The most distinctive residue at this site was an arginine, a long, positively charged side chain on a loop of the target, with an aspartate on one side and a glycine on the other. The target was the putative septation protein SpoVG from the Terrabacteria group, and the binder was an antibody Fv, a VH paired with a VL. Every structure and every binding outcome described here came from computer prediction; none was measured in a laboratory.

Target sequence: MEITRVTVREIDMNMVKGIASIILDDCFVVHDLRIVDGDRGYFVAMPSRKLPNGDFKDIAHPLNSETREKIQEAVLREFFKVKKGKGEKLQAEEVF

Starting design: VH: EVQLVESGGGLVQPDGSLRLSCAVSGYTFSLVAIYNWIRQTPGKGLEWVASVYGSGTTYYNPSVKGRITISRDGSKNTFYLQMNSLRAEDTAVYYCAKEGQSRSSRSGFVWGQGTLVTVSS VL: DIQLTQSPSSLSASVGDRVTITCRASKSLNDRLIRGTNWYQQKPGRAPKLLIYAASSLQSGVPSRFSGSGSGTDFTLTISSLQPEDFATYYCQQLSRSSVTFGQGTKVEIK

Structure prediction before any mutation:
């Protein structure tokens, strides 16, 4: 499985700093991934819906940690590129 | 699987310096990775020493401020603990650890085997 | 400045017993930053091993007799039927943006 495109829109809603979409293998899209500035650094939350009991359930999600890390790396790399366009320069992001 | 191996421990004199290394295998470079050093003495339990994030941001236990530096070399899958001005209370087993990931969240630490540092008197 | 206090500091129990270890945080974390407690087992001469993460999630490969629960400042680790190989010291852990904290440990001895 290859992540063939990532798009990011920067926002500022408490801990949520961006919204992302990913295209898999040039043929499948997942919308509404959220970029979160959490207590242990940035992470990417999967799209979810609120259940009647008030809990949230992911509507699209990885089945293993390798796939989750692959999605997070791709989304965060694009997110920091977008932030670079606002004058913030991160040394690690220039390498990516 | 992810494995961590410490090296560089040994006997060192007070006020000496020592550099510990942690070689990491079974993963690729990650912007979300968090690497840690934890030390343990008989009777004192586990004490966190330092962390370095994939971003390069570092955090330290106040008890080691100014004497200890954590760093990472992403090209070598290795991270380090530089210890200066060593004291008897720094005698401990030093573990390196990586914060793990599940399919849905961060998990707990994956630990190395430990390396003994003895600051002789 | 978060301290984690485990109770008891040590215990002795028989094979088959139900064992409960508690971990209390001196302060609750910010609600949006609360991550729950991780639990580790450490046998003499070995590195700690993850048992439970995020208060109640069982780590892969860990026997189902181990379970975790709790929220806020109070967390527990339970061993439903103690086995001879469960002789060890157990540690709780909490994580924040700028620090890592461990409990003082609970030594479990089997008669």

Residues are numbered sequentially along each chain as shown, not by an antibody scheme. The arginine was the target's R40. In the starting design, VH E99 formed a salt bridge with it, and VH I34, VH Y53, VH R106, VL L95 and VL S96 also touched it. Close by, VL R97 formed a salt bridge with the target's D37. On a neighboring helix, the backbone of VH L31 hydrogen-bonded to the target's E73, while VH Q101 met R68 and E69. Each design below was compared with the reference, meaning the best design so far.

The first design was VH F29I/S30A/E99L. F29 and S30 made only slight contact with the target's E73, whereas E99 held the salt bridge with R40. This design was expected to be a much weaker binder than the reference, which stayed as it was. The modelled complex was too uncertain for new contacts to be read. Leucine has no charge with which to pair R40, a likely part of the loss, though the three changes were not separated.

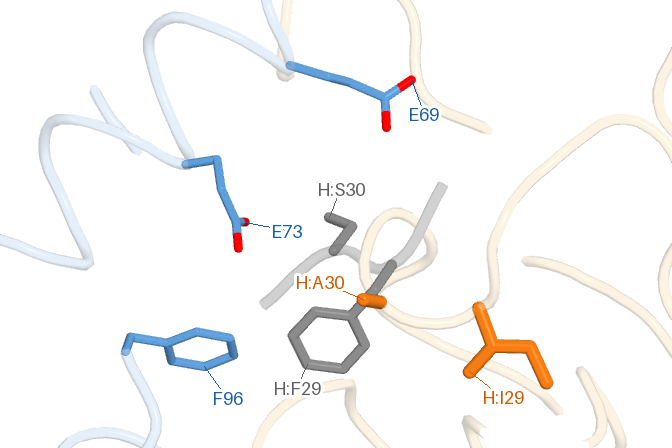
VH F29I and S30A laid onto the earlier design's pose, near target residues E69, E73 and F96; old side chains are gray, new ones orange and target residues blue. The close-ups each come from a single predicted structure, whose polar contacts are dashed; the description keeps to bonds found in a majority of the models.

Next came VH V32S/I34V/E99D. V32 lightly touched the target's Y42, Q72, E73 and L76; I34 lay against R40; E99 held its salt bridge. In silico, this design performed about as well as the reference, which was kept. S32 hydrogen-bonded to Q72, V34 still lay against R40, and D99 preserved the salt bridge. VH N36 gained a hydrogen bond to R40 while Y53 lost one, so gains and losses may have roughly balanced.

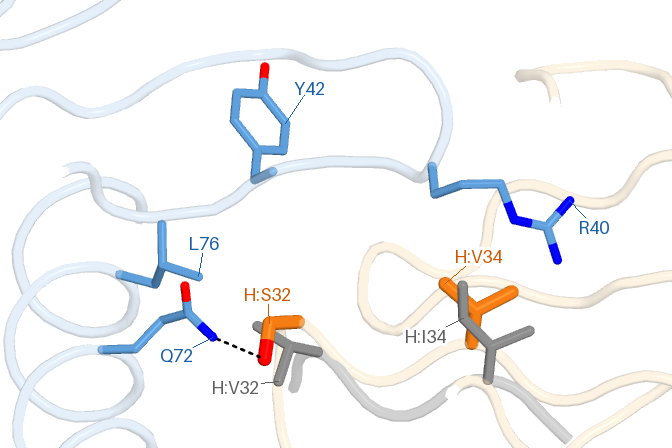
VH V32S and I34V beside target residues R40, Y42, Q72 and L76.

VH F29I/V32S/I34V was built on the same reference, so E99 was unchanged. F29 was close to the target's E73, V32 skimmed the helix and Y42, and I34 rested on R40. The design was predicted to bind worse, and the reference stood. No contacts could be read with confidence at the changed positions. All three side chains became smaller, which may have cost nonpolar contact, but no single change can be blamed.

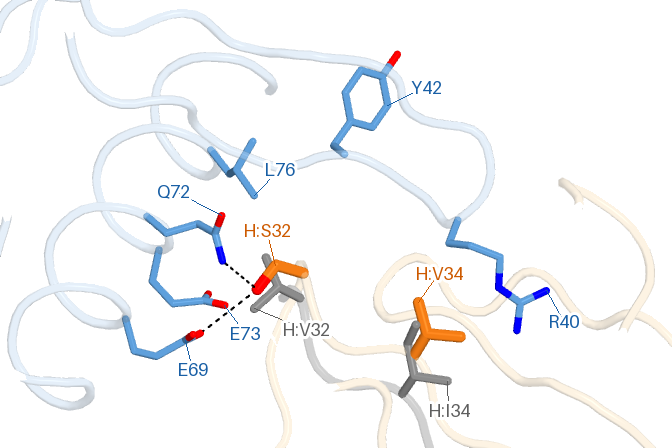
VH V32S and I34V near target residues R40, Y42, E69, Q72, E73 and L76.

The next design joined VH Q101I to VL G36L/S96G. Q101 hydrogen-bonded to the target's R68 and lay against E69; G36 had no lasting contact; the backbone of S96 hydrogen-bonded to R40. The combination was predicted to strengthen binding, and all three changes were carried into a new reference. I101 lay against R68 and E69, L36 now reached R40, and G96 kept its backbone hydrogen bond. Elsewhere, VL R32 formed a salt bridge with the target's D39. Leucine offers nonpolar surface that glycine lacks, a plausible contribution, although the changes were tested only together.

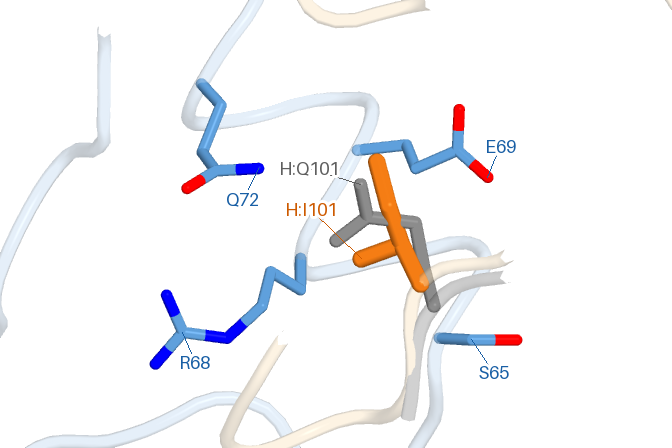
VH Q101I with target residues S65, R68, E69 and Q72.

VH R103S/S105K/R106K altered the third heavy-chain loop. R103 lay against the target's L63 and N64 and hydrogen-bonded to R68 through its backbone; S105 only brushed R68; R106 lay against R40 and hydrogen-bonded to its backbone. This design underperformed the reference in silico and was set aside. S103 came only slightly near F43 and Q72, neither lysine kept a lasting contact, and I101 no longer lay against R68. Serine is much shorter than arginine, which may explain the contacts lost at 103.

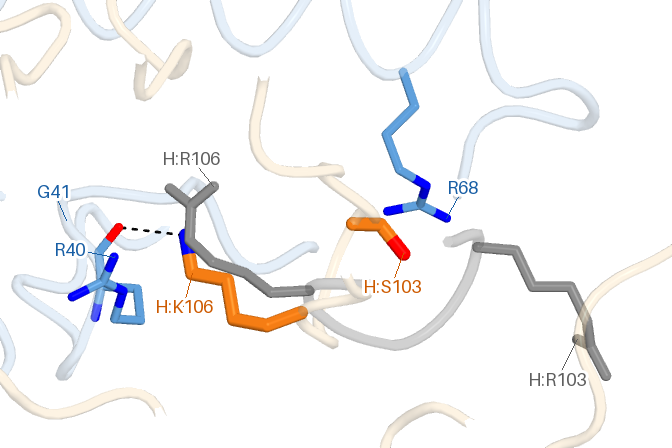
VH R103S and R106K, with the old binder laid onto the new pose, near target residues R40, G41 and R68.

In VH S30R/K98N/R103W, the original S30 was near the target's E73, K98 was near E69, and R103 covered L63 and N64 while its backbone hydrogen-bonded to R68. The design was expected to be a weaker binder, so the reference remained. W103 kept those contacts and added P62, but R30 made only slight contact with V95, N98 had no lasting contact, and I101 lost its contact with E69. Replacing lysine with uncharged asparagine removed a possible attraction to E69; whether that drove the result is unresolved.

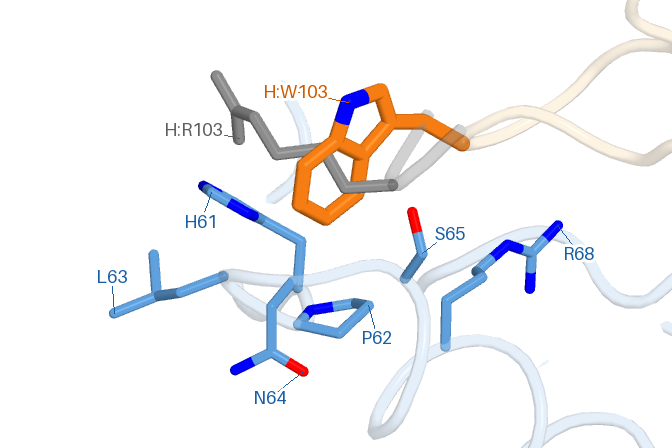
VH R103W among target residues H61, P62, L63, N64, S65 and R68.

VH S105G was tested alone. S105 had only a slight contact with the target's R68. The change was predicted to leave binding about the same, and it was not carried forward. G105 touched R68 just as lightly, which suggests that the small serine side chain contributed little here.

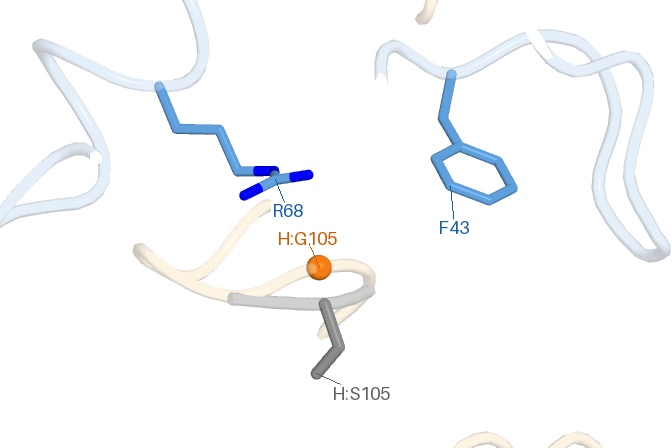
VH S105G near target residues F43 and R68.

Another design combined VH Y53S/R106E with VL G96E. Y53 hydrogen-bonded to the target's R40 and lay against R40 and G41; R106 touched R40 and bonded to its backbone; the backbone of G96 also hydrogen-bonded to R40. The design was predicted to bind far worse, leaving the reference in place. Its contacts could not be read reliably. Glutamate is opposite in charge to R40, so simple charge matching does not account for the outcome, and the changes cannot be told apart.

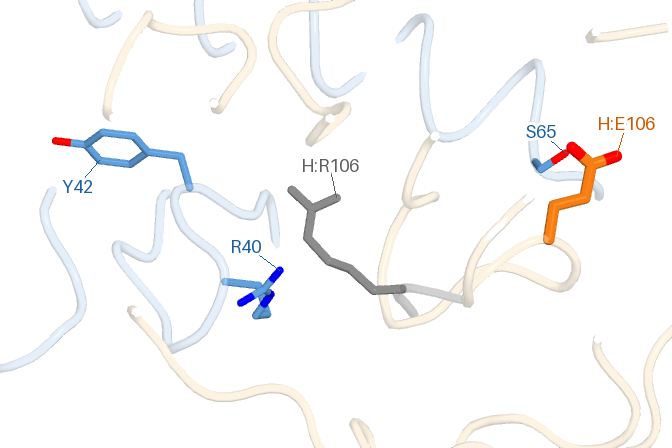
VH R106E laid onto the earlier design's pose, near target residues R40, Y42 and S65.

VH E99D/S104Y/S105G followed. E99 formed the salt bridge with the target's R40, while S104 and S105 were both only marginally in contact with R68. This design outperformed the reference in silico, and its three changes were carried forward. D99 kept the salt bridge, and Y104 and G105 still touched R68 only lightly. VH N36 gained a hydrogen bond to R40, as it had when E99D was tried earlier; the shorter acid may leave it more room. Y53 no longer lay against R40, nor VL R97 against D39. S105G had been neutral alone, but the other two changes were not separated.

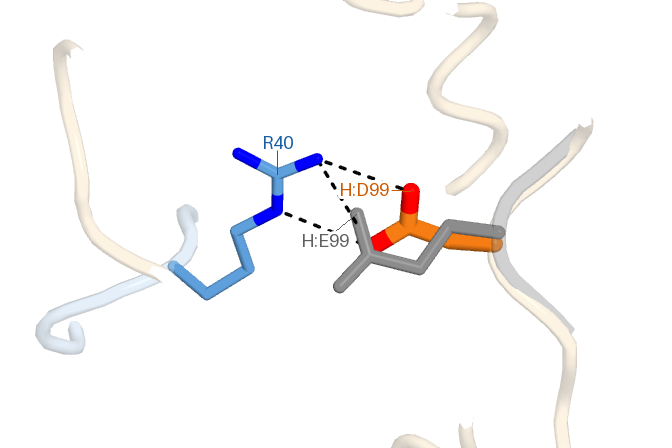
VH E99D facing target residue R40.

VH V32T/F109Y was paired with VL L36A. V32 made light contact with the target's Y42, Q72, E73 and L76; F109 was just within reach of R40; L36 lay against D39 and R40. The prediction was weaker binding, and none of these changes was kept. T32 rested on Q72 and Y109 stayed near R40, but A36 had no lasting contact and VL L33 lost D39. Y53 regained R40 and VL R97 regained D39. Alanine is probably too short to replace leucine's contact, though the other changes may also have mattered.

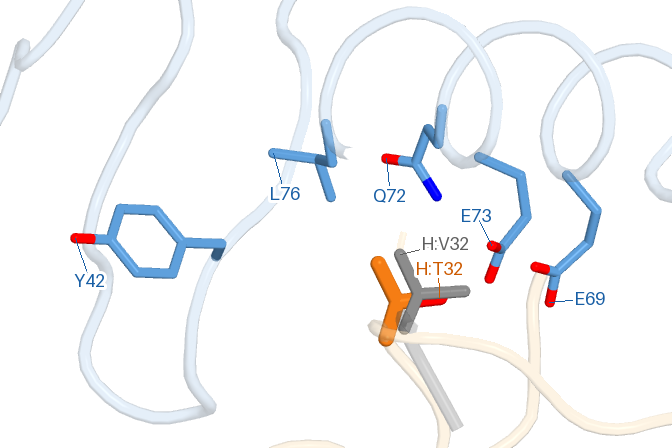
VH V32T near target residues Y42, E69, Q72, E73 and L76.

VH V32S/I34V/Y53T brought back two earlier changes alongside one at Y53. V32 still skimmed the helix and Y42, I34 lay against the target's R40, and Y53 lay against G41. The design was expected to be a far weaker binder, and the reference was unchanged. S32 and V34 kept similar contacts, but T53 only just met G41. VL R32 lost M15, VL L33 lost D39 and VL L36 lost R40, while VH L31 gained F80 and VL R97 gained D39. Threonine lacks tyrosine's aromatic ring, so Y53T is a reasonable suspect, not an isolated cause.

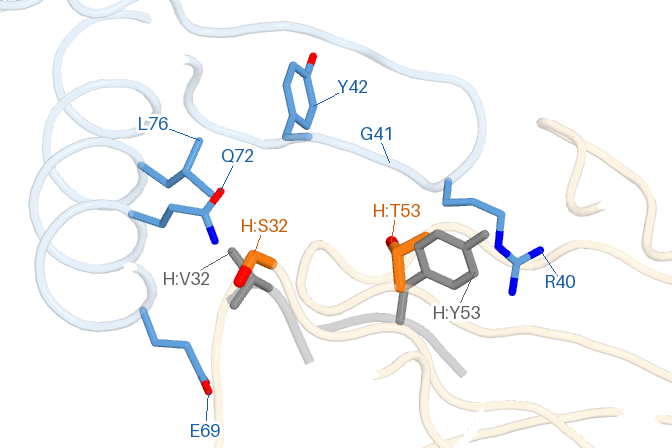
VH V32S and Y53T near target residues R40, G41, Y42, E69, Q72 and L76.

VH R106H was a single change at a residue that lay against the target's R40. It was predicted to bind better than the reference and became part of the new one. The pose shifted. H106 lay against both R40 and G41, Y53 hydrogen-bonded to the backbone of R40, K98 formed a salt bridge with E69, and V32 reached L76. In exchange, L31 lost L76, and R103 lost L63 and N64. A compact aromatic ring, mostly uncharged at neutral pH, may suit this spot better than a long charged chain.

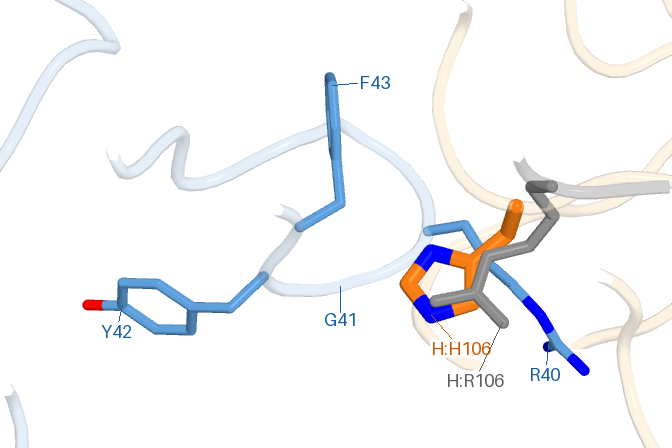
VH R106H near target residues R40, G41, Y42 and F43.

VH D99W replaced the acid that formed the salt bridge with the target's R40. Binding was predicted to weaken greatly, and D99 was retained. No new contacts could be read with confidence. Tryptophan is large and uncharged, so it cannot supply that salt bridge, the likeliest reason for a loss that here belonged to one change alone.

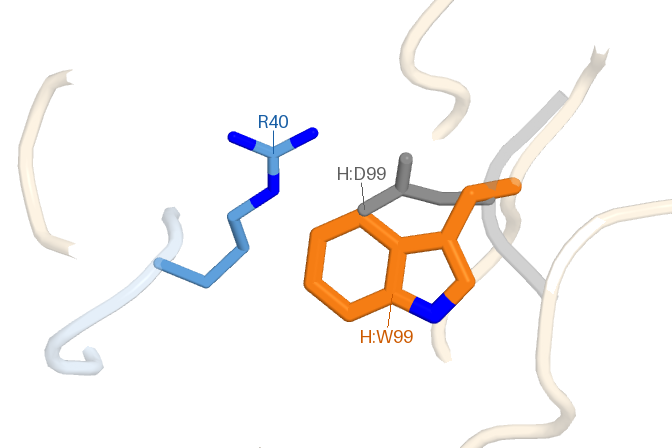
VH D99W laid onto the earlier design's pose, facing target residue R40.

VH S30L was also tested alone, at a residue in slight contact with the target's E73. The change was predicted to strengthen binding, and L30 joined the reference. The backbone of L30 hydrogen-bonded to E73, L31 lay against L76 again, and V32 gained Q72, while I101 lost Q72. Leucine's larger nonpolar side chain may have favored this arrangement indirectly, since the new hydrogen bond came from the backbone.

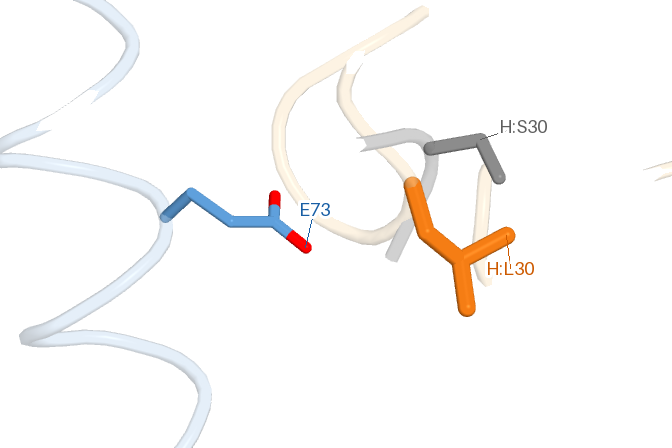
VH S30L beside target residue E73.

VH Y104R changed a residue that only lightly touched the target's F43. Predicted binding was essentially level with the reference, which was kept. R104 touched F43 no more firmly, and I101 lost its contact with R68. With so little contact before or after, even a large change in charge apparently mattered little.

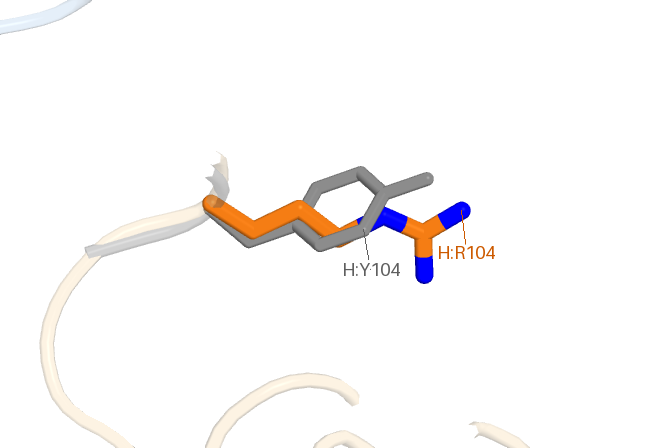
VH Y104R, with no target residue close enough to be drawn.

VL S99W placed a bulky aromatic residue where serine had made slight contact with the target's R40. The design was expected to bind about as well as the reference, and S99 stayed. W99 was no more engaged with R40 than serine had been, so the added size apparently found no useful surface.

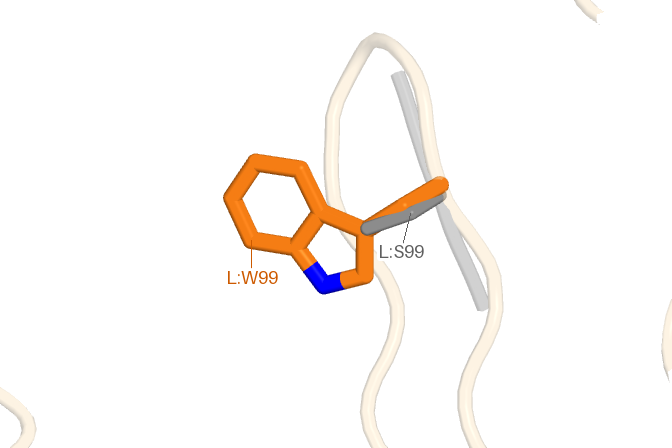
VL S99W, with no target residue close enough to be drawn.

VH F29Y/S102F/Y104V started from an F29 that now lay against the target's E69, K70 and E73, an S102 lightly touching R68 and Q72, and a Y104 near F43. It was predicted to bind worse, and the reference was retained. All three new residues kept their predecessors' contacts, and R103 gained D58. However, L31 and V32 both lost L76, a loss of nonpolar contact that may have contributed; the direct contacts of the changed residues do not explain the result.

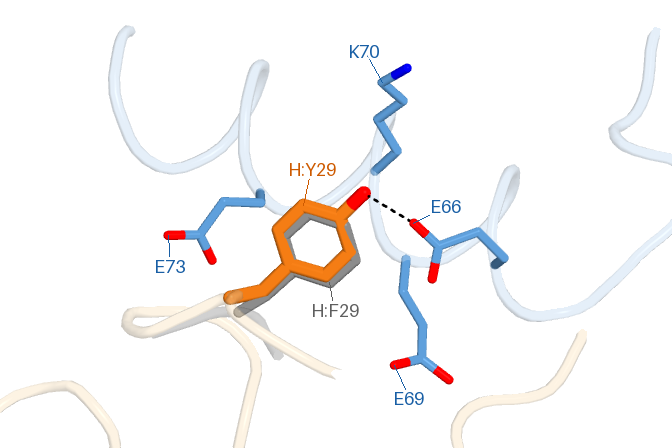
VH F29Y near target residues E66, E69, K70 and E73.

The best design overall therefore carried VH S30L/E99D/Q101I/S104Y/S105G/R106H and VL G36L/S96G, and it was predicted to bind far better than the starting design.

Final design: VH: EVQLVESGGGLVQPDGSLRLSCAVSGYTFLLVAIYNWIRQTPGKGLEWVASVYGSGTTYYNPSVKGRITISRDGSKNTFYLQMNSLRAEDTAVYYCAKDGISRYGHSGFVWGQGTLVTVSS VL: DIQLTQSPSSLSASVGDRVTITCRASKSLNDRLIRLTNWYQQKPGRAPKLLIYAASSLQSGVPSRFSGSGSGTDFTLTISSLQPEDFATYYCQQLGRSSVTFGQGTKVEIK

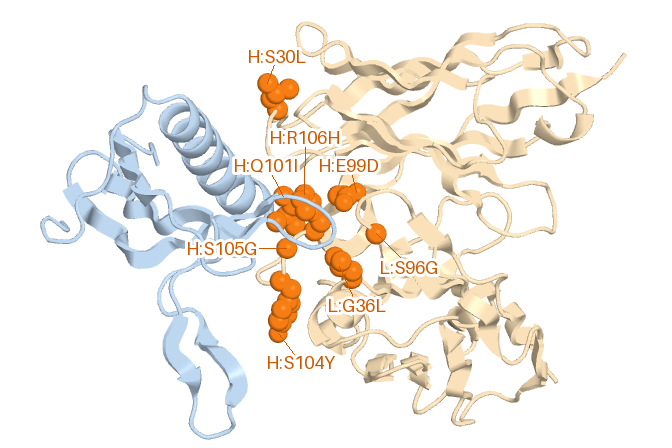
The whole final complex, with the target pale blue, the binder pale orange, and side chains that differ from the start shown as orange spheres.

For this target, the predictions favor building around R40. VH 99 needs an acidic side chain: aspartate kept the salt bridge, tryptophan alone was costly, and leucine fared badly in company. At VH 106, histidine is favored; lysine and glutamate appeared only in weaker combinations. Y53 is best kept, since serine and threonine both featured in much weaker designs, though never alone. On the light chain, leucine at 36 is favored over alanine, with some doubt because neither was isolated, and glycine at 96 preserves a backbone hydrogen bond to R40. VL R32 and R97 supply positive charge for D39 and D37, and were never varied.

Against the helix, the predictions favor a mainly nonpolar first heavy-chain loop: F29, L30, L31 and V32, near E69, Q72, E73 and L76. Leucine at 30 helped on its own; substitutes at 29 and 32 never improved a design, but always came with other changes. I101 suits the surface of R68 and E69, while K98 can pair with E69. R103 is worth keeping, as serine and tryptophan there appeared only in weaker combinations, and in the final model it formed a salt bridge with D58. VH 104 and 105 and VL 99 look more permissive, although lysine at 105 and valine at 104 occurred in weaker designs. Above all, avoid removing the acid opposite R40, and be wary of trimming the aromatic and nonpolar side chains around it.